A nanobody against archaeal elongation factor 1-beta

The target is elongation factor 1-beta from a Thermoplasmatales archaeon, a nucleotide exchange factor in protein synthesis. The sequence used here may be a single domain of it. The site is a patch of beta strands together with nearby loop residues and both ends of the chain.

Target sequence: MGKVAIKFKLMPSDVSLNLESIKEQADKIMPHYAKIVKKEISPVAFGLKALFLTVVMPDQSPDEIVEKLEKIEGIESVTVEEVGLI

Starting nanobody (126 residues): QVQLVESGGGLVQPGGSLRLSCAASGSISSNSVMGWYRQAPGKQRELVAHISIEGRTYYADSVKGRFTISRDNAKNTVYLQMNSLKPEDTAVYYCNEYDWEKWLNSTNSIEEYASWGQGTQVTVSS

The predicted pose of the binder on its target:
């Protein structure tokens, strides 16, 4: 069984969004075939931070996960930053 | 520490083929993933393909169906067979290697964590 690790970048719509609370919501919406193994809040521009999630999952389309993450209140966009074989 | 030496680059016309090689030496783990990246002038280095020690592959969309990555574990060598080459494929091609388990336990990206070769130039021009 082949797996990949995919790094997602979640951009908030408002700089005041509490990204720590978004970490918990990401766990709740994650499909059971996927597991979040890293959660990282990092600056991406002056005064703006993003939440980065590294997810281990089967080698398949990340589209379901992107869609679910985009529906989290306060999240403006979700992009795939990196894909690695594991 | 892993050392990587690329070879096989050159000048080729559009529609042509080239085969790149990357020989690895040093401590190669059972979690080794090797791959090819490329960097055109003025652009960021981008993933072309990865291959695991078990032979699983991952390709960038721009090269699917045209490029094939393969690995000879007895020689610790990976190959990139490039067919149907286009001018857009012109770049310096870099081989890399990372241990996926160590990478996942770190905060670094693959690009920051991996070992890199010196690069080999591929030019597609008439």
């Amino acid at each position: 069984m082949g797996k990949v690790a995919i790094k997602f970048k979640l951009m908030p719509s408002d700089v005041s969004l509490n990204l720590e609370s978004i970490k918990e919501q990401a766990d709740k919406i994650m499909p059971h075939y996927a597991k979040i193994v890293k959660k990282e809040i990092s600056p991406v521009a002056f005064g703006l931070k993003a939440l980065f999630l590294t997810v281990v999952m089967p080698d398949q389309s990340p589209d379901e996960i992107v869609e679910k993450l985009e529906k989290i209140e306060g999240i403006e966009s979700v992009t795939v930053e990196e894909v690695g074989l594991i | 520490q892993v050392q990587l030496v690329e070879s096989g680059g050159g000048l080729v016309q559009p529609g042509g083929s080239l085969r790149l090689s990357c020989a690895a030496s040093g401590s190669i783990s059972s979690n080794s993933v090797m791959g090819w990246y490329r960097q055109a002038p003025g652009k960021q280095r981008e993933l072309v393909a990865h291959i695991s020690i078990e032979g699983r592959t991952y390709y960038a969309d721009s090269v699917k169906g045209r490029f094939t990555i393969s690995r000879d574990n007895a020689k610790n060598t990976v190959y990139l067979q490039m067919n149907s080459l286009k001018p857009e494929d012109t770049a310096v091609y870099y081989c890399n290697e990372y241990d996926w388990e160590k990478w996942l336990n770190s905060t670094n990206s693959i690009e920051e964590y991996a070992s890199w070769g010196q690069g080999t130039q591929v030019t597609v021009s008439s």

Residues are numbered sequentially along each chain, without an antibody numbering scheme. All structures and changes in binding described here are computed predictions, not laboratory measurements. Each trial mutates the parent sequence, meaning the best design up to that point, and is compared with it. Mutations are always in the nanobody.

Trial 1 makes I110P in CDR3, where the isoleucine lies against target E82 and hydrogen bonds to it through its backbone. Predicted affinity is much lower, and the parent sequence stays. The proline still touches E82, but the hydrogen bond is gone. Proline has no backbone NH to donate, which probably accounts for much of the loss.

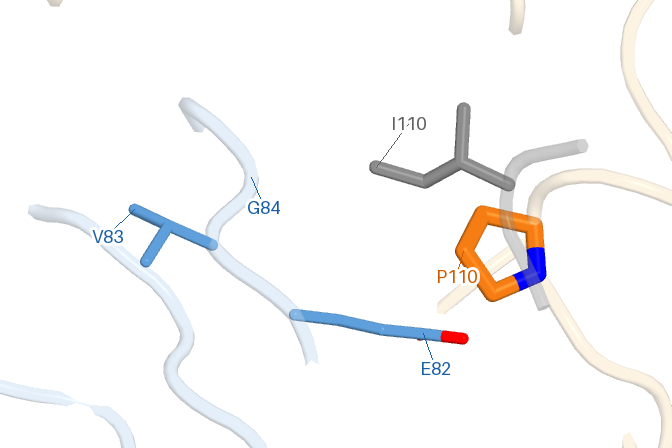
I110P beside target E82, V83 and G84, with the old side chain in gray, the new one in orange and target residues in blue. Each close-up shows one of several predicted models, with close polar atoms joined by dashes; only those that persist from model to model count as bonds in the text.

Trial 2 combines Y58K in CDR2 with N108S in CDR3. Y58 rests on target V83 and L85, while N108 only grazes target K38. Predicted affinity is about the same, so neither mutation is kept. K58 holds on to both hydrophobic contacts and adds a salt bridge to target D59, and S108 has no consistent partner. The new charge pair may simply offset the loss of the ring or of the asparagine.

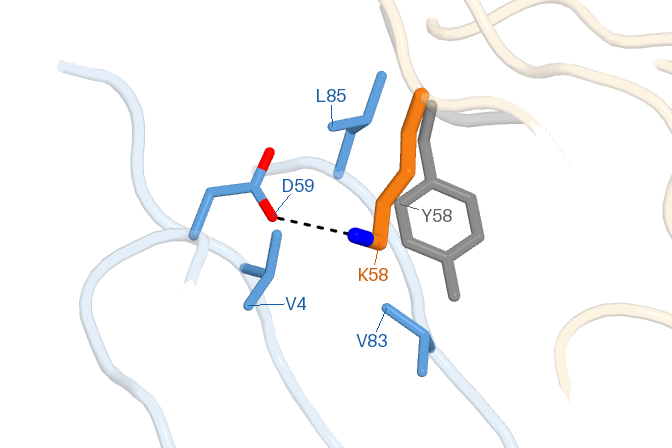
Y58K with target V4, D59, V83 and L85.

In trial 3 the mutations are H50L in CDR2 and L104Y in CDR3, at positions that touch target L85 and I86, respectively. The variant comes out about level in the prediction and is set aside. L50 meets target G84 as well as L85, and Y104 spreads over target A5, V37, V56 and I86. Both positions seem to have room for other side chains, although the wider contact brings no net gain.

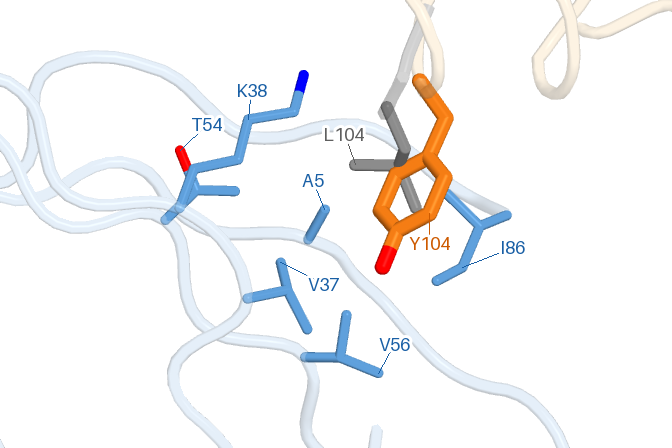
L104Y with target A5, V37, K38, T54, V56 and I86.

Trial 4 changes CDR2 with R56W and Y58R. R56 touches target G2, and Y58 lies on target V83 and L85. The result is a better predicted binder and becomes the parent sequence. W56 covers target M1 along with G2, while R58 keeps the tyrosine's contacts and forms a salt bridge with target D59. Elsewhere, nanobody H50 reaches target G84, and nanobody W103 gains contact and a hydrogen bond with target E82. A ring plausibly suits the methionine and an arginine the acid, but their contributions cannot be separated.

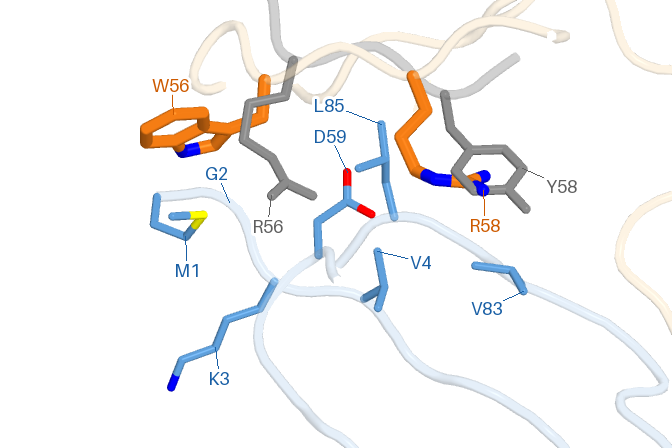
Y58R and R56W with target M1, G2, K3, V4, D59, V83 and L85.

Trial 5 pairs R58M with L104Q. R58 makes the salt bridge to target D59 and touches V83 and L85, and L104 sits against target A5 and I86. These mutations are expected to hurt badly and are dropped. The variant cannot be placed reliably on the target, so its contacts are unknown. Losing the charge pair could be responsible, as could putting a polar amide among hydrophobic residues.

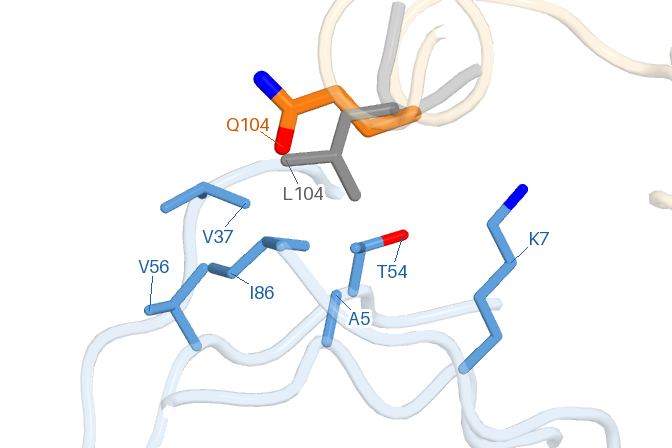
L104Q, with the variant laid onto the parent's pose, near target A5, K7, V37, T54, V56 and I86.

Trial 6 tests R58Q and I110T, replacing the arginine that pairs with target D59 and the isoleucine bonded to target E82. Predicted affinity decreases, and the parent sequence is retained. Q58 touches only target L85, whereas T110 keeps the backbone bond to E82 and adds one from its side chain. Nanobody H50 leaves target G84 and L85, the backbone bond from nanobody S106 switches from target K38 to K7, and W103 also bonds to K7. The lost salt bridge and looser CDR2 packing are plausible causes, though the threonine may contribute.

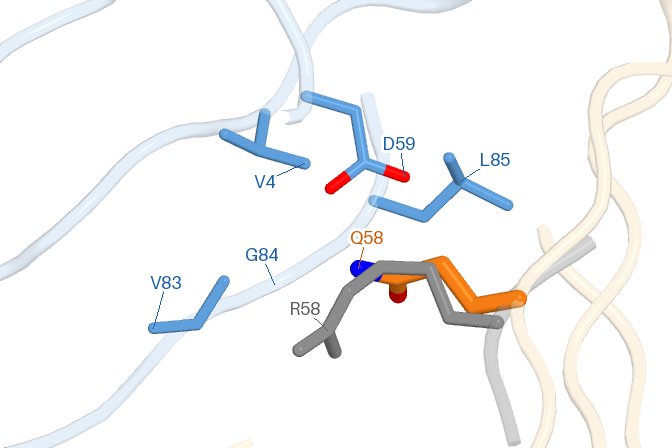
R58Q with target V4, D59, V83, G84 and L85.

Trial 7 brings together S52K in CDR2 and W100I in CDR3. S52 just brushes target L85 and I86, and W100 leans on I86. The pair comes out behind in the prediction and is not carried forward. K52 lies along both target residues and hydrogen bonds to the I86 backbone, and I100 still touches I86. Nanobody H50 loses target G84, and the CDR3 backbone again trades K38 for K7. The contacts give no clear explanation, though isoleucine offers less surface than tryptophan.

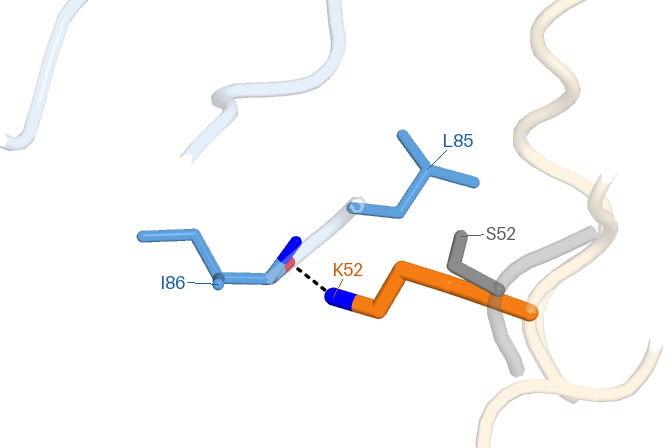
S52K with target L85 and I86.

Trial 8 is the single mutation W103Q. This CDR3 tryptophan spans target A5, K7, E82 and G84 and hydrogen bonds to E82. The variant is a far poorer predicted binder and is discarded. The nanobody sits in a different pose, with Q103 making no lasting contact. Glutamine can donate a hydrogen bond, but it lacks the broad ring that appears to seat the loop on the strands.

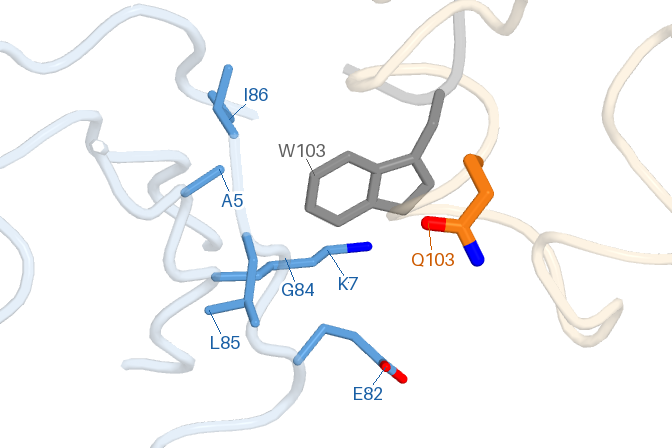
W103Q with target A5, K7, E82, G84, L85 and I86.

Trial 9 introduces W56R and I110L. W56 covers target M1 and G2, and I110 meets target E82 with both side chain and backbone. Predicted affinity is lower, leaving the parent sequence in place. R56 keeps G2 and bonds to the backbone of target I86, but gives up M1. L110 retains only the backbone bond, and nanobody W103 loses its hold on E82. Reduced packing at either M1 or E82 could explain the drop.

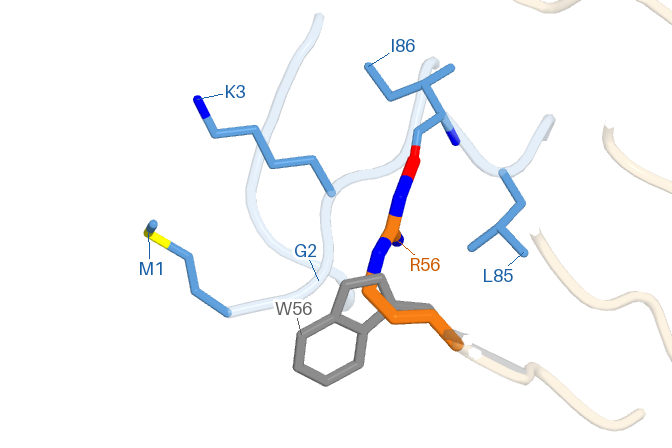
W56R with target M1, G2, K3, L85 and I86.

Trial 10 turns to CDR1 with V33Y, at a valine that sits against target L85. Predicted affinity decreases sharply, so the valine stays. No dependable binding arrangement emerges for the variant. Several nanobody residues already gather around L85, and a tyrosine is probably too bulky to fit among them.

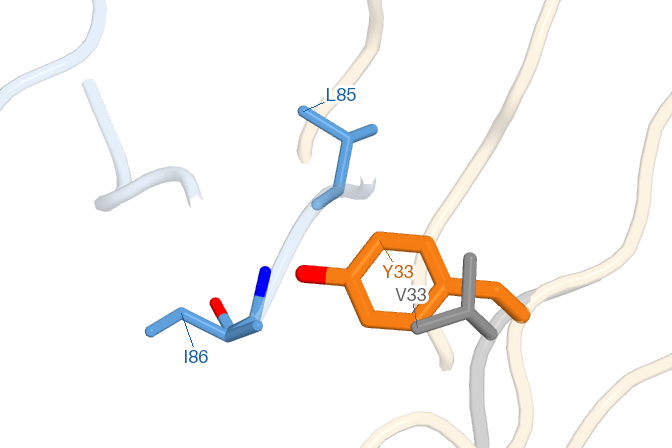
V33Y with target L85 and I86.

Trial 11 makes S52G and Y98W. S52 is in marginal contact with target L85 and I86, and Y98 in CDR3 hydrogen bonds to the L85 backbone. The variant comes out far behind in the prediction and is dropped. Its placement is too uncertain to assign contacts. Tryptophan removes the tyrosine hydroxyl and adds bulk, while glycine may loosen CDR2, and either could be the cause.

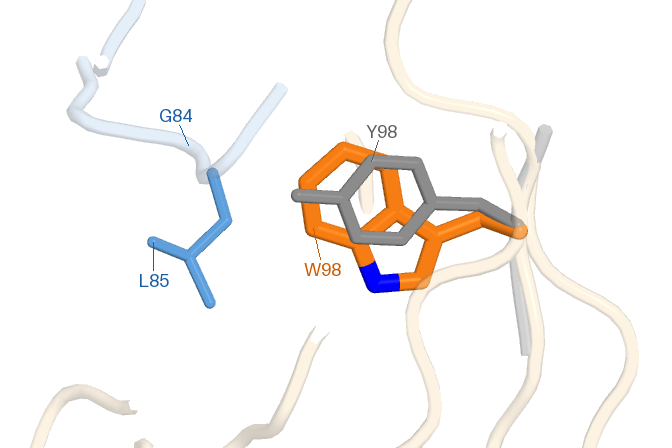
Y98W, with the variant laid onto the parent's pose, near target G84 and L85.

Trial 12 combines R58W and W103I. R58 contacts target D59, V83 and L85, and W103 lies across target A5, K7, E82 and G84. Predicted affinity is much lower, and neither mutation is kept. Again the complex has no reliable geometry. The variant gives up both the charge facing D59 and the ring on the strands, so this trial cannot apportion the loss.

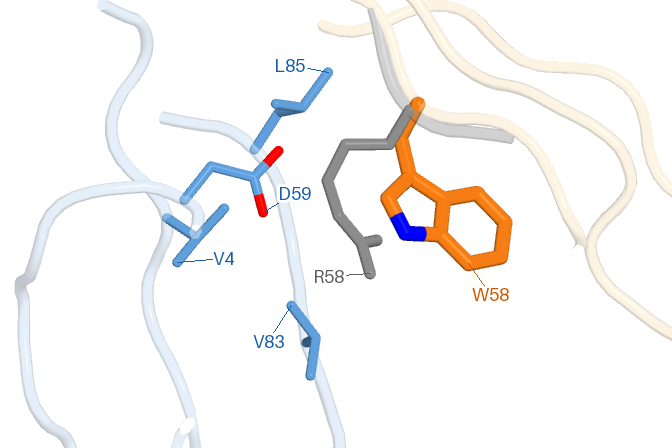
R58W, with the variant laid onto the parent's pose, near target V4, D59, V83 and L85.

Trial 13 makes L104I, where the leucine touches target A5 and I86. Predicted affinity increases, and this variant becomes the parent sequence. I104 makes only glancing contact with target A5, K38, T54 and I86. The backbones of nanobody W103 and S106 now bond to target K7, while the S106 bond to K38 and the H50 contact with G84 disappear. The beta-branched side chain may favor a better loop shape. The K7 bonds are not a full explanation, since they also appear in trials 6 and 7.

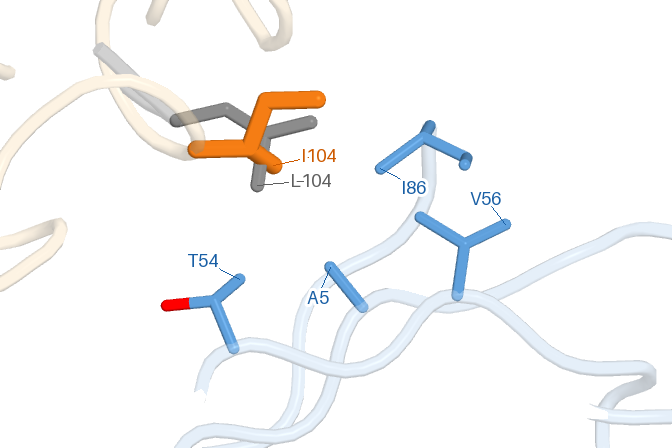
L104I with target A5, T54, V56 and I86.

Trial 14 applies I104L and S106D. I104 skims target A5, K38, T54 and I86, and S106 bonds through its backbone to target K7. The combination is expected to hurt and is not adopted. L104 now rests on target V37 and V56, and nanobody H50 regains target G84. D106 keeps the backbone bond but forms no salt bridge with the lysine. Undoing the previous gain could be enough to explain the result, so the aspartate's own effect is unclear.

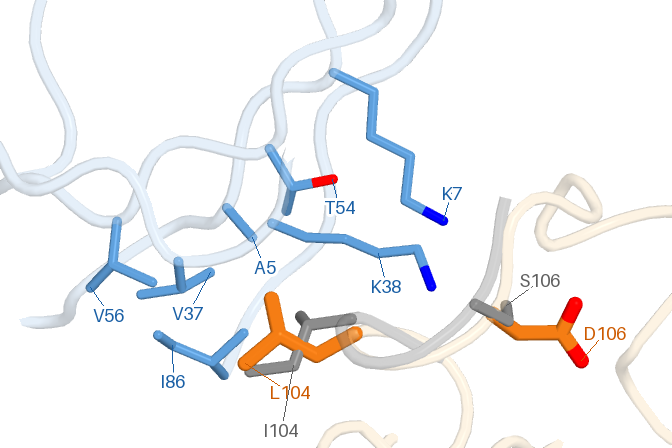
I104L and S106D with target A5, K7, V37, K38, T54, V56 and I86.

Trial 15 tests W103I alone. The tryptophan covers target A5, K7, E82 and G84, bonding to E82 through its side chain and to K7 through its backbone. This is a much poorer predicted binder, and the parent sequence stands. No trustworthy pose is found. Taken with W103Q, the result suggests that neither polarity nor hydrophobicity alone replaces a large flat ring carrying a hydrogen bond donor.

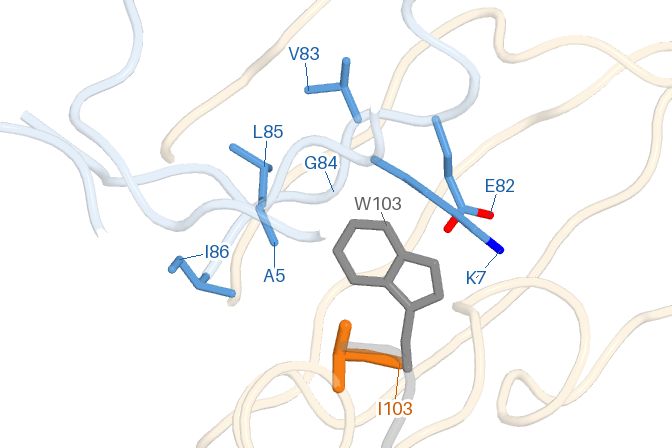
W103I with target A5, K7, E82, V83, G84, L85 and I86.

Trial 16 makes I110G, removing the side chain that lies against target E82 next to the backbone hydrogen bond. Predicted affinity is lower, so the isoleucine is kept. G110 preserves the bond but loses the packing, and may make the loop more flexible. The penalty is smaller than for proline, albeit in a different parent, which suggests that the backbone bond matters most and the side chain supports it.

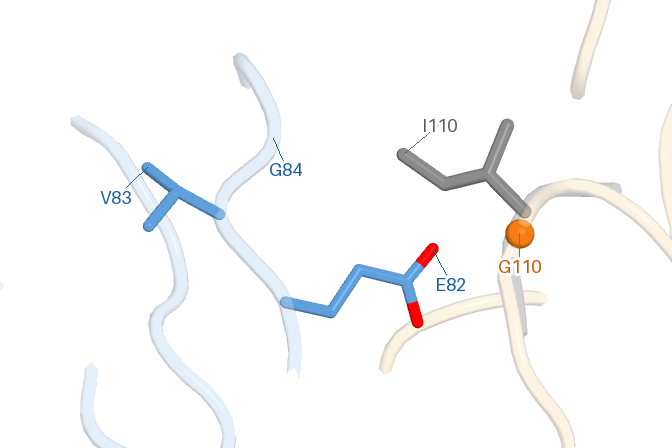
I110G with target E82, V83 and G84.

Trial 17 pairs W56F with Y113E. W56 lies on target M1 and G2, while Y113 in CDR3 has no regular contact with the target. The variant comes out ahead in the prediction and becomes the parent sequence. F56 keeps both contacts, and E113 also stays clear of the target. Nanobody H50 regains target G84, and nanobody I104 settles against target T54. The smaller ring may fit better, or the glutamate may act indirectly through loop shape or charge; the trial does not distinguish them.

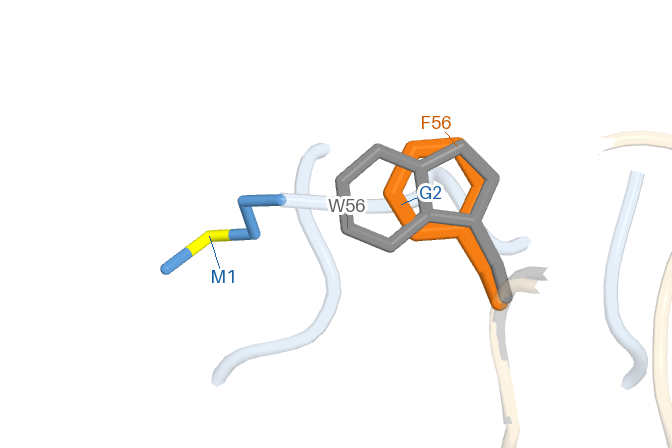
W56F with target M1 and G2.

The variant from trial 17 is the best design overall. It carries R56F, Y58R, L104I and Y113E relative to the start, is a far better predicted binder, and has a confidently modelled interface.

Final nanobody: QVQLVESGGGLVQPGGSLRLSCAASGSISSNSVMGWYRQAPGKQRELVAHISIEGFTRYADSVKGRFTISRDNAKNTVYLQMNSLKPEDTAVYYCNEYDWEKWINSTNSIEEEASWGQGTQVTVSS

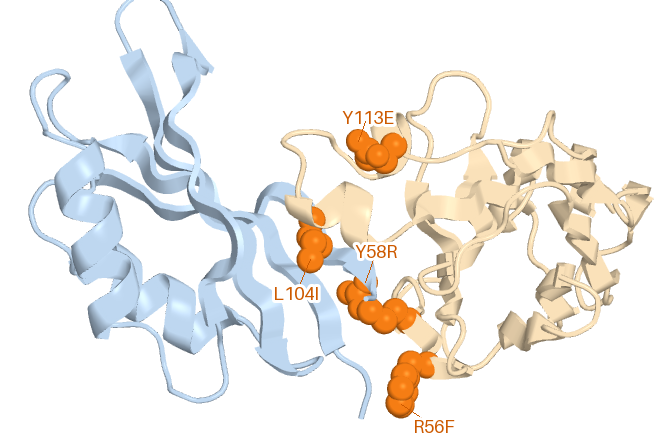
The final complex, with the target in pale blue, the nanobody in pale orange and side chains that differ from the start as orange spheres.

The predictions favor a binder that encloses the target's hydrophobic C-terminal end and hydrogen bonds to the strand residues beside it. Nanobody V33, H50 and R58 surround target L85, Y98 bonds to its backbone, and W100 covers target I86. The clearest requirements are tryptophan at nanobody position 103, spanning target A5, K7, E82 and G84, and a free backbone NH at 110 for target E82, preferably with an isoleucine side chain. Isoleucine is also preferred over leucine at 104, in a loop whose backbone bonds to target K7 at positions 103, 106 and 108. On evidence from paired mutations, the predictions also favor an aromatic ring at nanobody position 56 over target M1 and G2, and arginine at 58 facing target D59.

The changes to avoid are a bulky ring at nanobody position 33, a smaller residue at 103, and proline or glycine at 110. Removing the charge at 58 or replacing Y98 also looks risky, though neither is tested alone. Extra contacts do not reliably raise predicted affinity, so they are a poor reason to give up any of these anchors.